Substitutions in a minibinder against a Campylobacter Mop domain-containing protein

The target is a Mop domain-containing protein from Campylobacter, or possibly one domain of it.

Target sequence: MIKAKISAIEQTGGVSVFEFSAENLSLKMLSLENLQNLKIGDEVRLGFKSSDVFVATSPLLNCSVSNEIKAQISDIQRGQITSSLHLNAGEFEFESIISTASLKRLNLAPGDQIYAYVKATSLYIA

Starting binder sequence: GEEGGESEEERRERRRRRFEELMAYLAEVRQQLEAEENLENFKRIALEAYEKYWDNIDDLSPEQKQEARQEFNKIEALIVAKLHELQAREQQ

The two are predicted to dock like this:
């Protein structure tokens, strides 16, 4: 969960795009729900599923994914098929679940700096 | 001050209940996979286990996530071993 403030709200035809600011992060959420009681300046808790987070060893250039989080791997729990990466971004902790084949292909290890990506449609307000 | 959200103790208790429910489910699904002999049913149950795990892991504490992952790793090992066996039977 990430504590953040709503910094912008744009609404079109029942679709809302929220922008959030946290200390070192700027995040975007697209929602099909009408969240009428939220306004700019409100504090919220943001979440996303670990299975919706992918990672890259270098920042992606010119991509359509709205949310990039620079993070460090603090721990890795390996499974035979999938693996969990434990990630730190400043004060925020979260996870990414990736295939173990990808873990090996990218040669990821605790201590590595990586870039985590989450689509705007994958964020939710808790 | 008053906030409209959960207290820290309410969050902790909800997290504990979700952890216990997930761990019970993982034990049950492992038993189901051990007993299942139909390839199509085995695949369906395995996919449901992934969905359930993915949907329920993120609200847990770091220690609870570690325990749940360890149990899920046992399910993954079972899937790898038994899926190959069931596939071989269907090719006879």
């Amino acid at each position: 969960m990430i504590k953040a403030k709503i910094s912008a709200i744009e609404q079109t035809g029942g679709v809302s795009v929220f922008e959030f600011s946290a200390e070192n992060l700027s995040l975007k959420m697209l929602s099909l729900e009408n969240l009428q009681n939220l306004k700019i300046g409100d504090e919220v808790r943001l979440g996303f599923k670990s299975s919706d987070v992918f990672v890259a060893t270098s920042p992606l250039l010119n991509c359509s994914v709205s949310n990039e989080i620079k993070a460090q791997i603090s721990d890795i729990q390996r499974g035979q098929i999938t693996s969990s990466l434990h990630l730190n971004a400043g004060e925020f902790e979260f996870e990414s679940i990736i295939s173990t084949a990808s873990l090996k292909r990218l040669n990821l290890a605790p201590g590595d700096q990586i870039y985590a990506y989450v689509k705007a449609t994958s964020l939710y307000i808790a | 001050g008053e906030e409209g959200g959960e207290s820290e103790e309410e969050r902790r208790e909800r997290r504990r209940r979700r952890f216990e429910e997930l761990m019970a489910y993982l034990a049950e699904v492992r038993q189901q996979l051990e007993a299942e002999e139909n390839l199509e049913n085995f695949k369906r149950i395995a996919l449901e286990a992934y969905e359930k795990y993915w949907d329920n892991i993120d609200d847990l504490s770091p220690e609870q996530k570690q325990e749940a992952r360890q149990e899920f790793n046992k399910i993954e090992a079972l899937i790898v071993a038994k899926l190959h066996e069931l596939q071989a039977r269907e090719q006879q």

All structures and outcomes described here are computed predictions, and none is a laboratory measurement.

1. What does V80N, in the binder's third helix, do to the starting design? Result: Predicted affinity is lower. The valine rests against target I81, whereas the asparagine candidate cannot be placed reliably on the target. A polar amide is probably a poor partner for the hydrophobic isoleucine. The starting design remains the parent sequence.

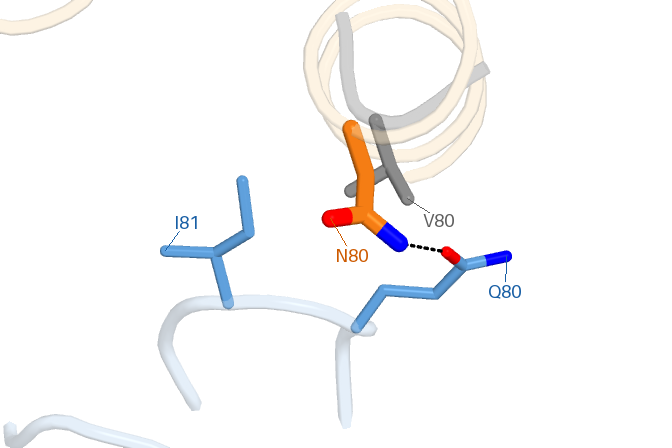
V80N beside target Q80 and I81, with the old side chain in gray, the new one in orange and target residues in blue. Only one of the repeated predictions is pictured each time, with dashes for its possible hydrogen bonds; the text counts only contacts that most of the models share.

2. How does R69Y, also in the third helix, fare? Result: It comes out far behind in the prediction and is dropped. The arginine lies against target Q77 and S83 and hydrogen-bonds to T82, including its backbone, and to S84. Losing those bonds may matter, but with no dependable pose for the tyrosine candidate, the cause is uncertain.

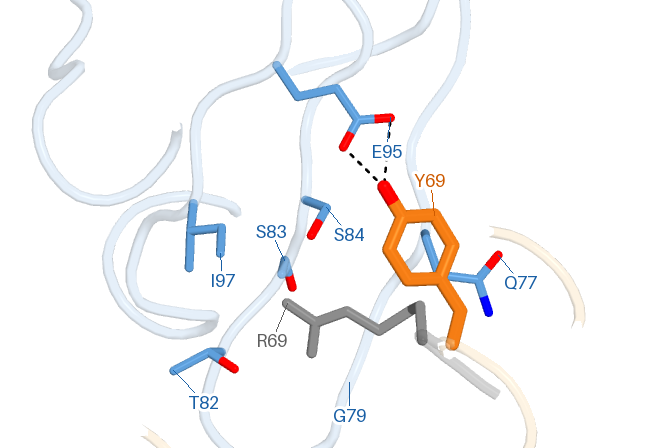
R69Y among target Q77, G79, T82, S83 and S84.

3. What if the substitution is R69N? Result: This candidate is expected to be a much weaker binder, so the arginine stays. The prediction settles on no clear binding arrangement. Asparagine can form hydrogen bonds, but is probably too short to reach the arginine's partners or cover the same surface.

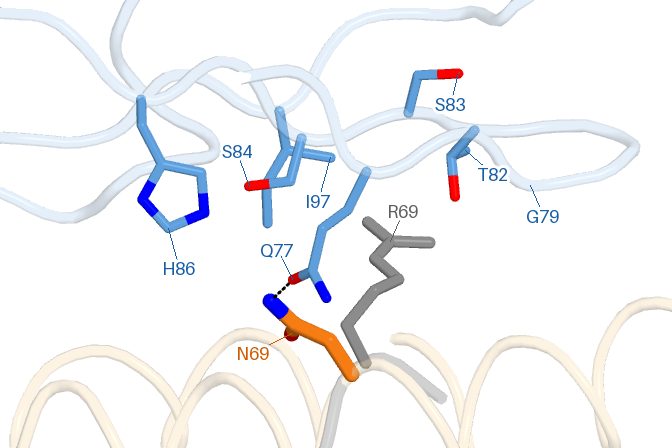
R69N with target Q77, T82, S83 and S84 nearby.

4. What follows from N73Q, one turn along the same helix? Result: The substitution is expected to hurt and is not kept. Binder N73 hydrogen-bonds to the backbone of target R78. Glutamine carries the same amide one carbon farther out, which may spoil that geometry, although the candidate's pose is too uncertain to confirm this.

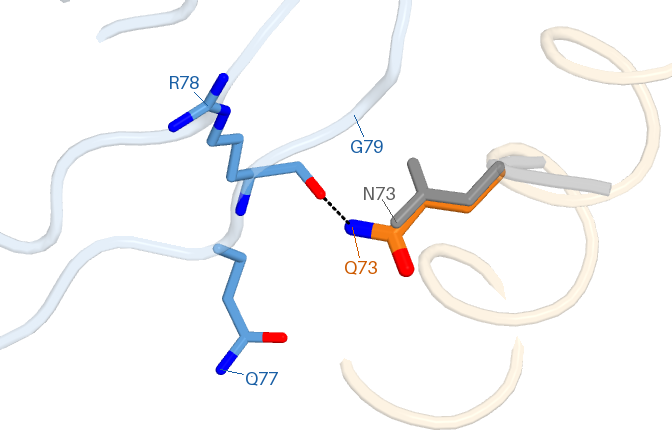
N73Q next to target Q77, R78 and G79.

5. How does R69F compare with the parent sequence? Result: Predicted affinity is higher, and this candidate becomes the parent sequence. Phenylalanine gives up the arginine's hydrogen bonds and lays its ring against target Q77 and G79. Nearby, binder K65 gains a salt bridge to target E95, binder E76 meets target Q80, and binder N73 moves its hydrogen bond from the backbone of target R78 to that of Q80. Binder Q66 loses its contacts with target Q77. A flat, nonpolar ring seems to suit the surface left open by glycine, and tyrosine's extra hydroxyl may have lacked room or a partner there.

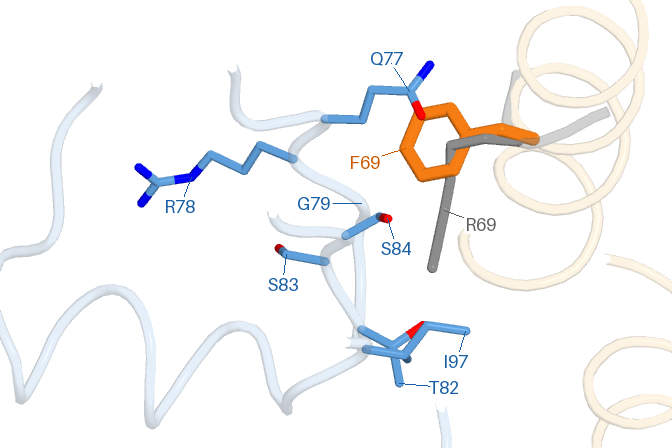
R69F alongside target Q77, R78, G79, T82, S83 and S84.

6. With that phenylalanine in place, what does V80I do? Result: Predicted affinity is far lower, and valine is retained. Isoleucine still touches target I81, but neighboring binder I79 no longer does. The added bulk may disturb a close fit, though this small change in contacts does not fully explain so large a drop.

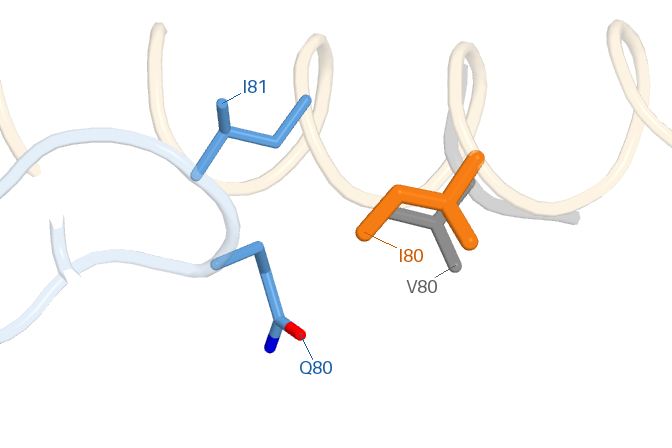
V80I facing target Q80 and I81.

7. What is the effect of P62Y, near the beginning of the third helix? Result: It comes out ahead in the prediction and joins R69F in the parent sequence. The proline has no consistent contact with the target, while tyrosine hydrogen-bonds to target D75 and leans on H86. Binder Q66 also regains contact with target Q77, and binder F69 reaches target S84. The gain plausibly comes from extending the interface with a longer side chain.

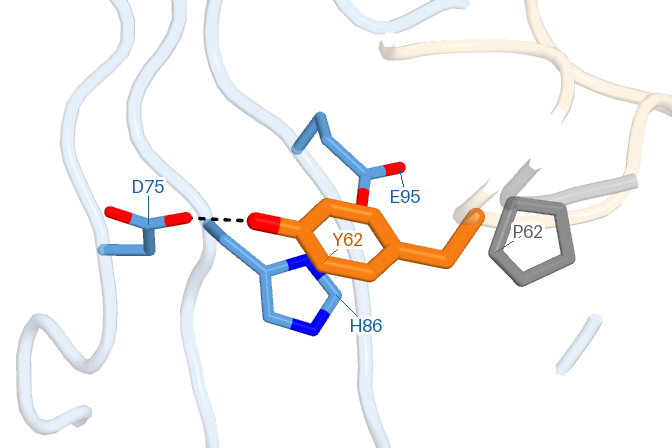
P62Y near target D75, H86 and E95.

8. How does the design respond to E76A, farther along that helix? Result: The candidate falls far behind in the prediction and is set aside. The glutamate hydrogen-bonds to the backbone of target Q80, I81 and T82 and to the T82 side chain, while nestling against Q80 and I81. Alanine's methyl group can make none of these bonds, which likely explains why no trustworthy pose emerges.

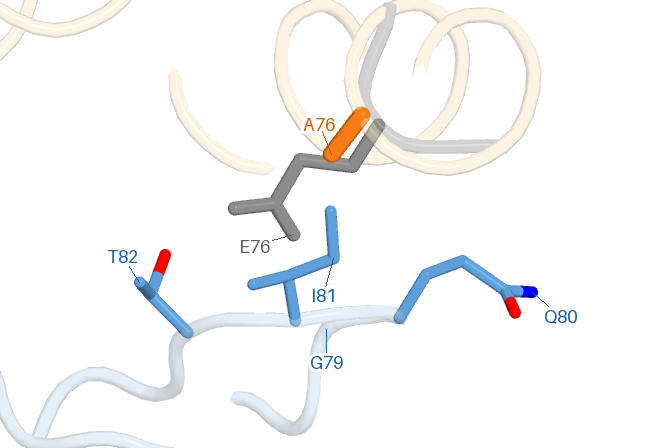
E76A laid onto the parent sequence's pose, with target G79, Q80, I81 and T82.

9. What about E76S, which puts a hydroxyl at that position? Result: A much weaker binder is expected, and glutamate stays. The candidate's placement is again unresolved. Serine is short and neutral, so it probably cannot replace a carboxylate that accepts hydrogen bonds along the target's loop.

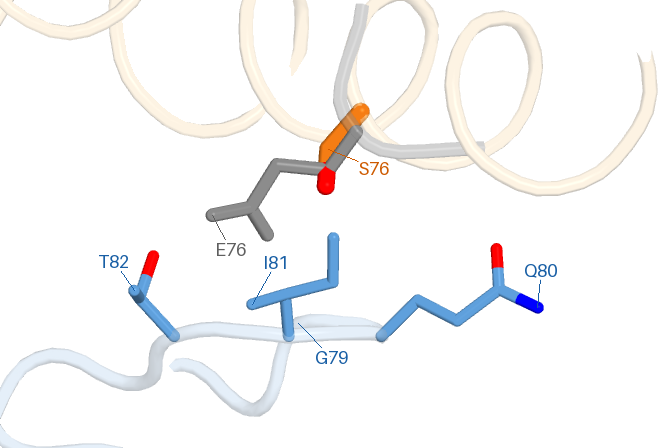
E76S beside target G79, Q80, I81 and T82.

10. What happens when F69H exchanges one ring for another? Result: Predicted affinity is much lower, leaving the parent sequence as it is. In that parent, the phenylalanine contacts target Q77, R78, G79, S83 and S84. Histidine hydrogen-bonds to the backbone of Q77 and R78 but fits closely against Q77 alone. The new bonds apparently do not repay the loss of broad packing.

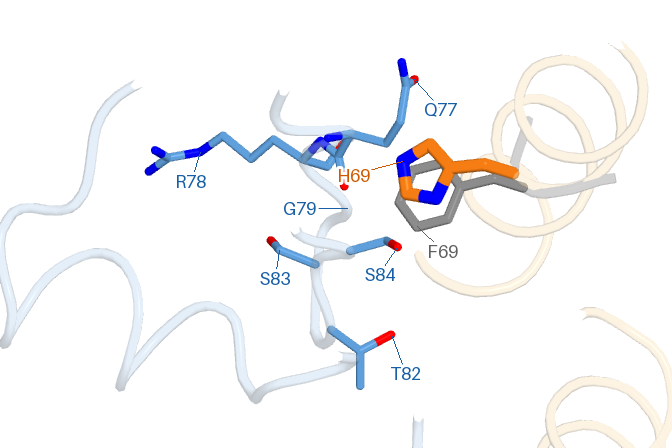
F69H among target Q77, R78, G79, S83 and S84.

11. Where does F69I, with a branched nonpolar side chain, stand? Result: It is expected to hurt badly and is not adopted. Isoleucine keeps contact only with target Q77 and S84. Binder Q66 and N73 return to their starting hydrogen bonds, binder Y62 loses its bond to target D75, and binder E76 no longer presses against target Q80. Hydrophobicity alone seems insufficient, and the ring's shape may help seat the whole helix.

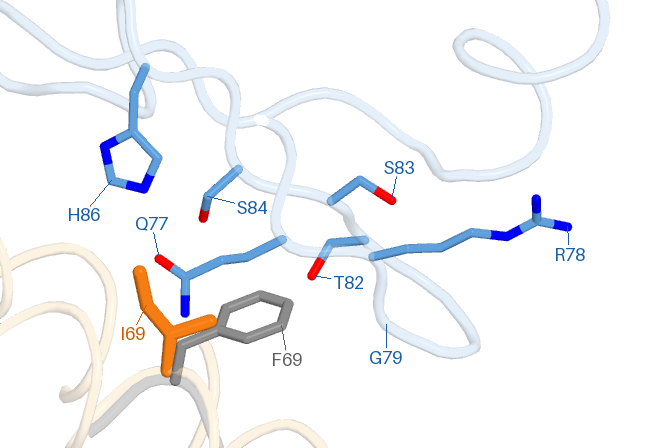
F69I with target Q77, R78, G79, S83, S84 and H86.

12. What does the charge reversal E3R do in the binder's N-terminal loop? Result: Predicted affinity is about the same, and the parent sequence stands. Neither residue makes lasting contact with the target. Binder R11 is no longer close to the like-charged target R45, but this brings no evident benefit.

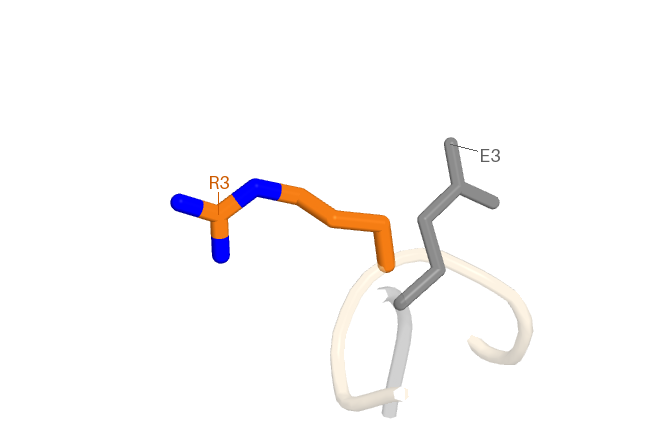
E3R, with no target residue close enough to be drawn.

13. How does W54L, in the second helix, compare? Result: It comes out roughly level in the prediction and is not carried forward. Tryptophan sits against target S51, and leucine touches both S51 and I97. This contact does not appear to require a large aromatic ring.

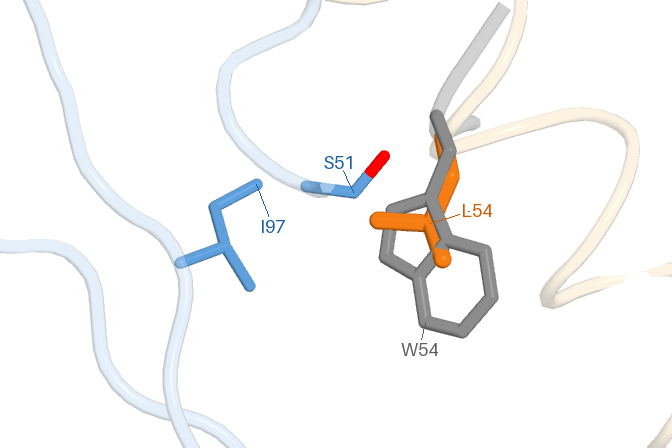
W54L next to target S51 and I97.

14. What is expected of A46V, also in the second helix? Result: Predicted binding is essentially unchanged, so alanine stays. Neither side chain engages the target consistently, and the binder presumably has room for the extra bulk.

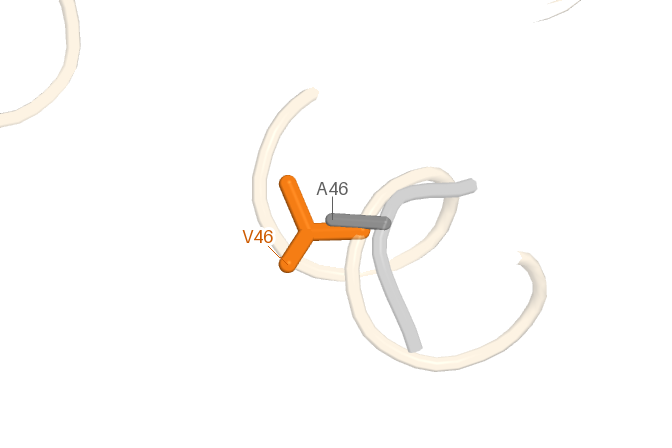
A46V, with no target residue near enough to appear.

15. What does Y62R do to the design? Result: The candidate is expected to bind about as well as the parent sequence, which keeps its tyrosine. Arginine replaces the hydrogen bond to target D75 with a salt bridge, and both touches and hydrogen-bonds to target H86. Either long side chain seems able to serve this patch.

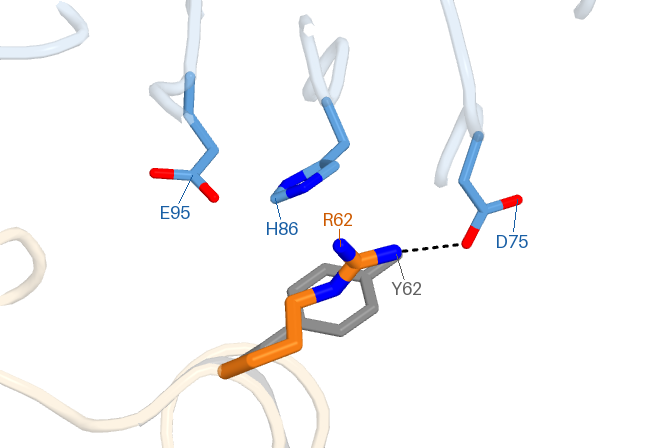
Y62R facing target D75, H86 and E95.

16. How does F69D fare? Result: Predicted affinity is far lower, and phenylalanine is retained. The candidate has no well-defined position on the target. A short, charged aspartate probably cannot cover the surface that the ring occupies, and would be costly to shield from water.

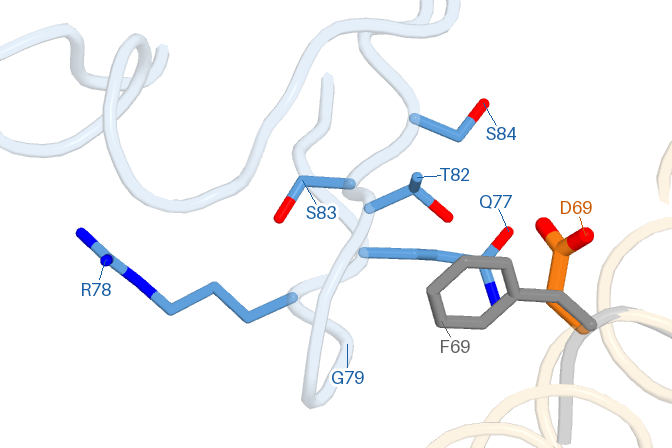
F69D laid onto the parent sequence's pose, with target Q77, R78, G79, S83 and S84.

The best design overall is P62Y/R69F. It comes out far ahead of the starting design in the prediction, and its interface is modelled with confidence.

Final binder sequence: GEEGGESEEERRERRRRRFEELMAYLAEVRQQLEAEENLENFKRIALEAYEKYWDNIDDLSYEQKQEAFQEFNKIEALIVAKLHELQAREQQ

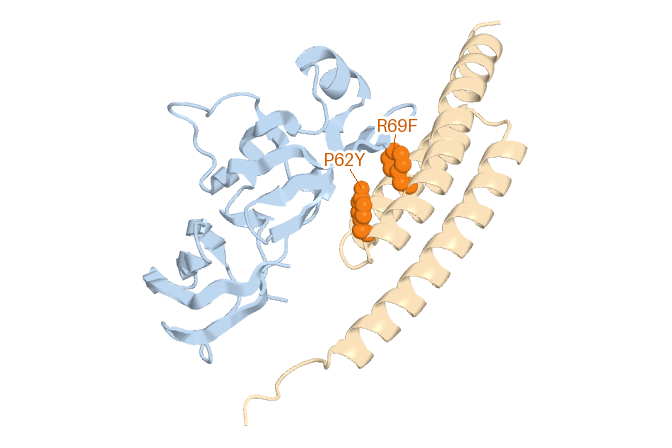
The whole final complex, with the target in pale blue, the binder in pale orange and the P62Y/R69F side chains as orange spheres.

The predictions favor a binder whose third helix lies along target D75 to H86. At binder position 69, they prefer phenylalanine spread over target Q77, R78, G79, S83 and S84. Arginine does less well, and tyrosine, histidine, isoleucine, asparagine and aspartate are best avoided. Binder position 76 calls for glutamate to engage the backbone of target Q80 to T82, with alanine and serine both poor replacements. Position 62 favors a long side chain that reaches target D75 and H86, either tyrosine or arginine.

Size appears to matter at binder position 73, where asparagine is preferred to glutamine. At position 80, valine suits target I81 better than polar asparagine or bulkier isoleucine. Binder D55 and K65 form salt bridges with target K49 and E95, respectively, and binder D58 hydrogen-bonds to target S50, though no substitution tests these contacts. The substitutions tried at binder positions 3, 46 and 54 make little difference to predicted affinity.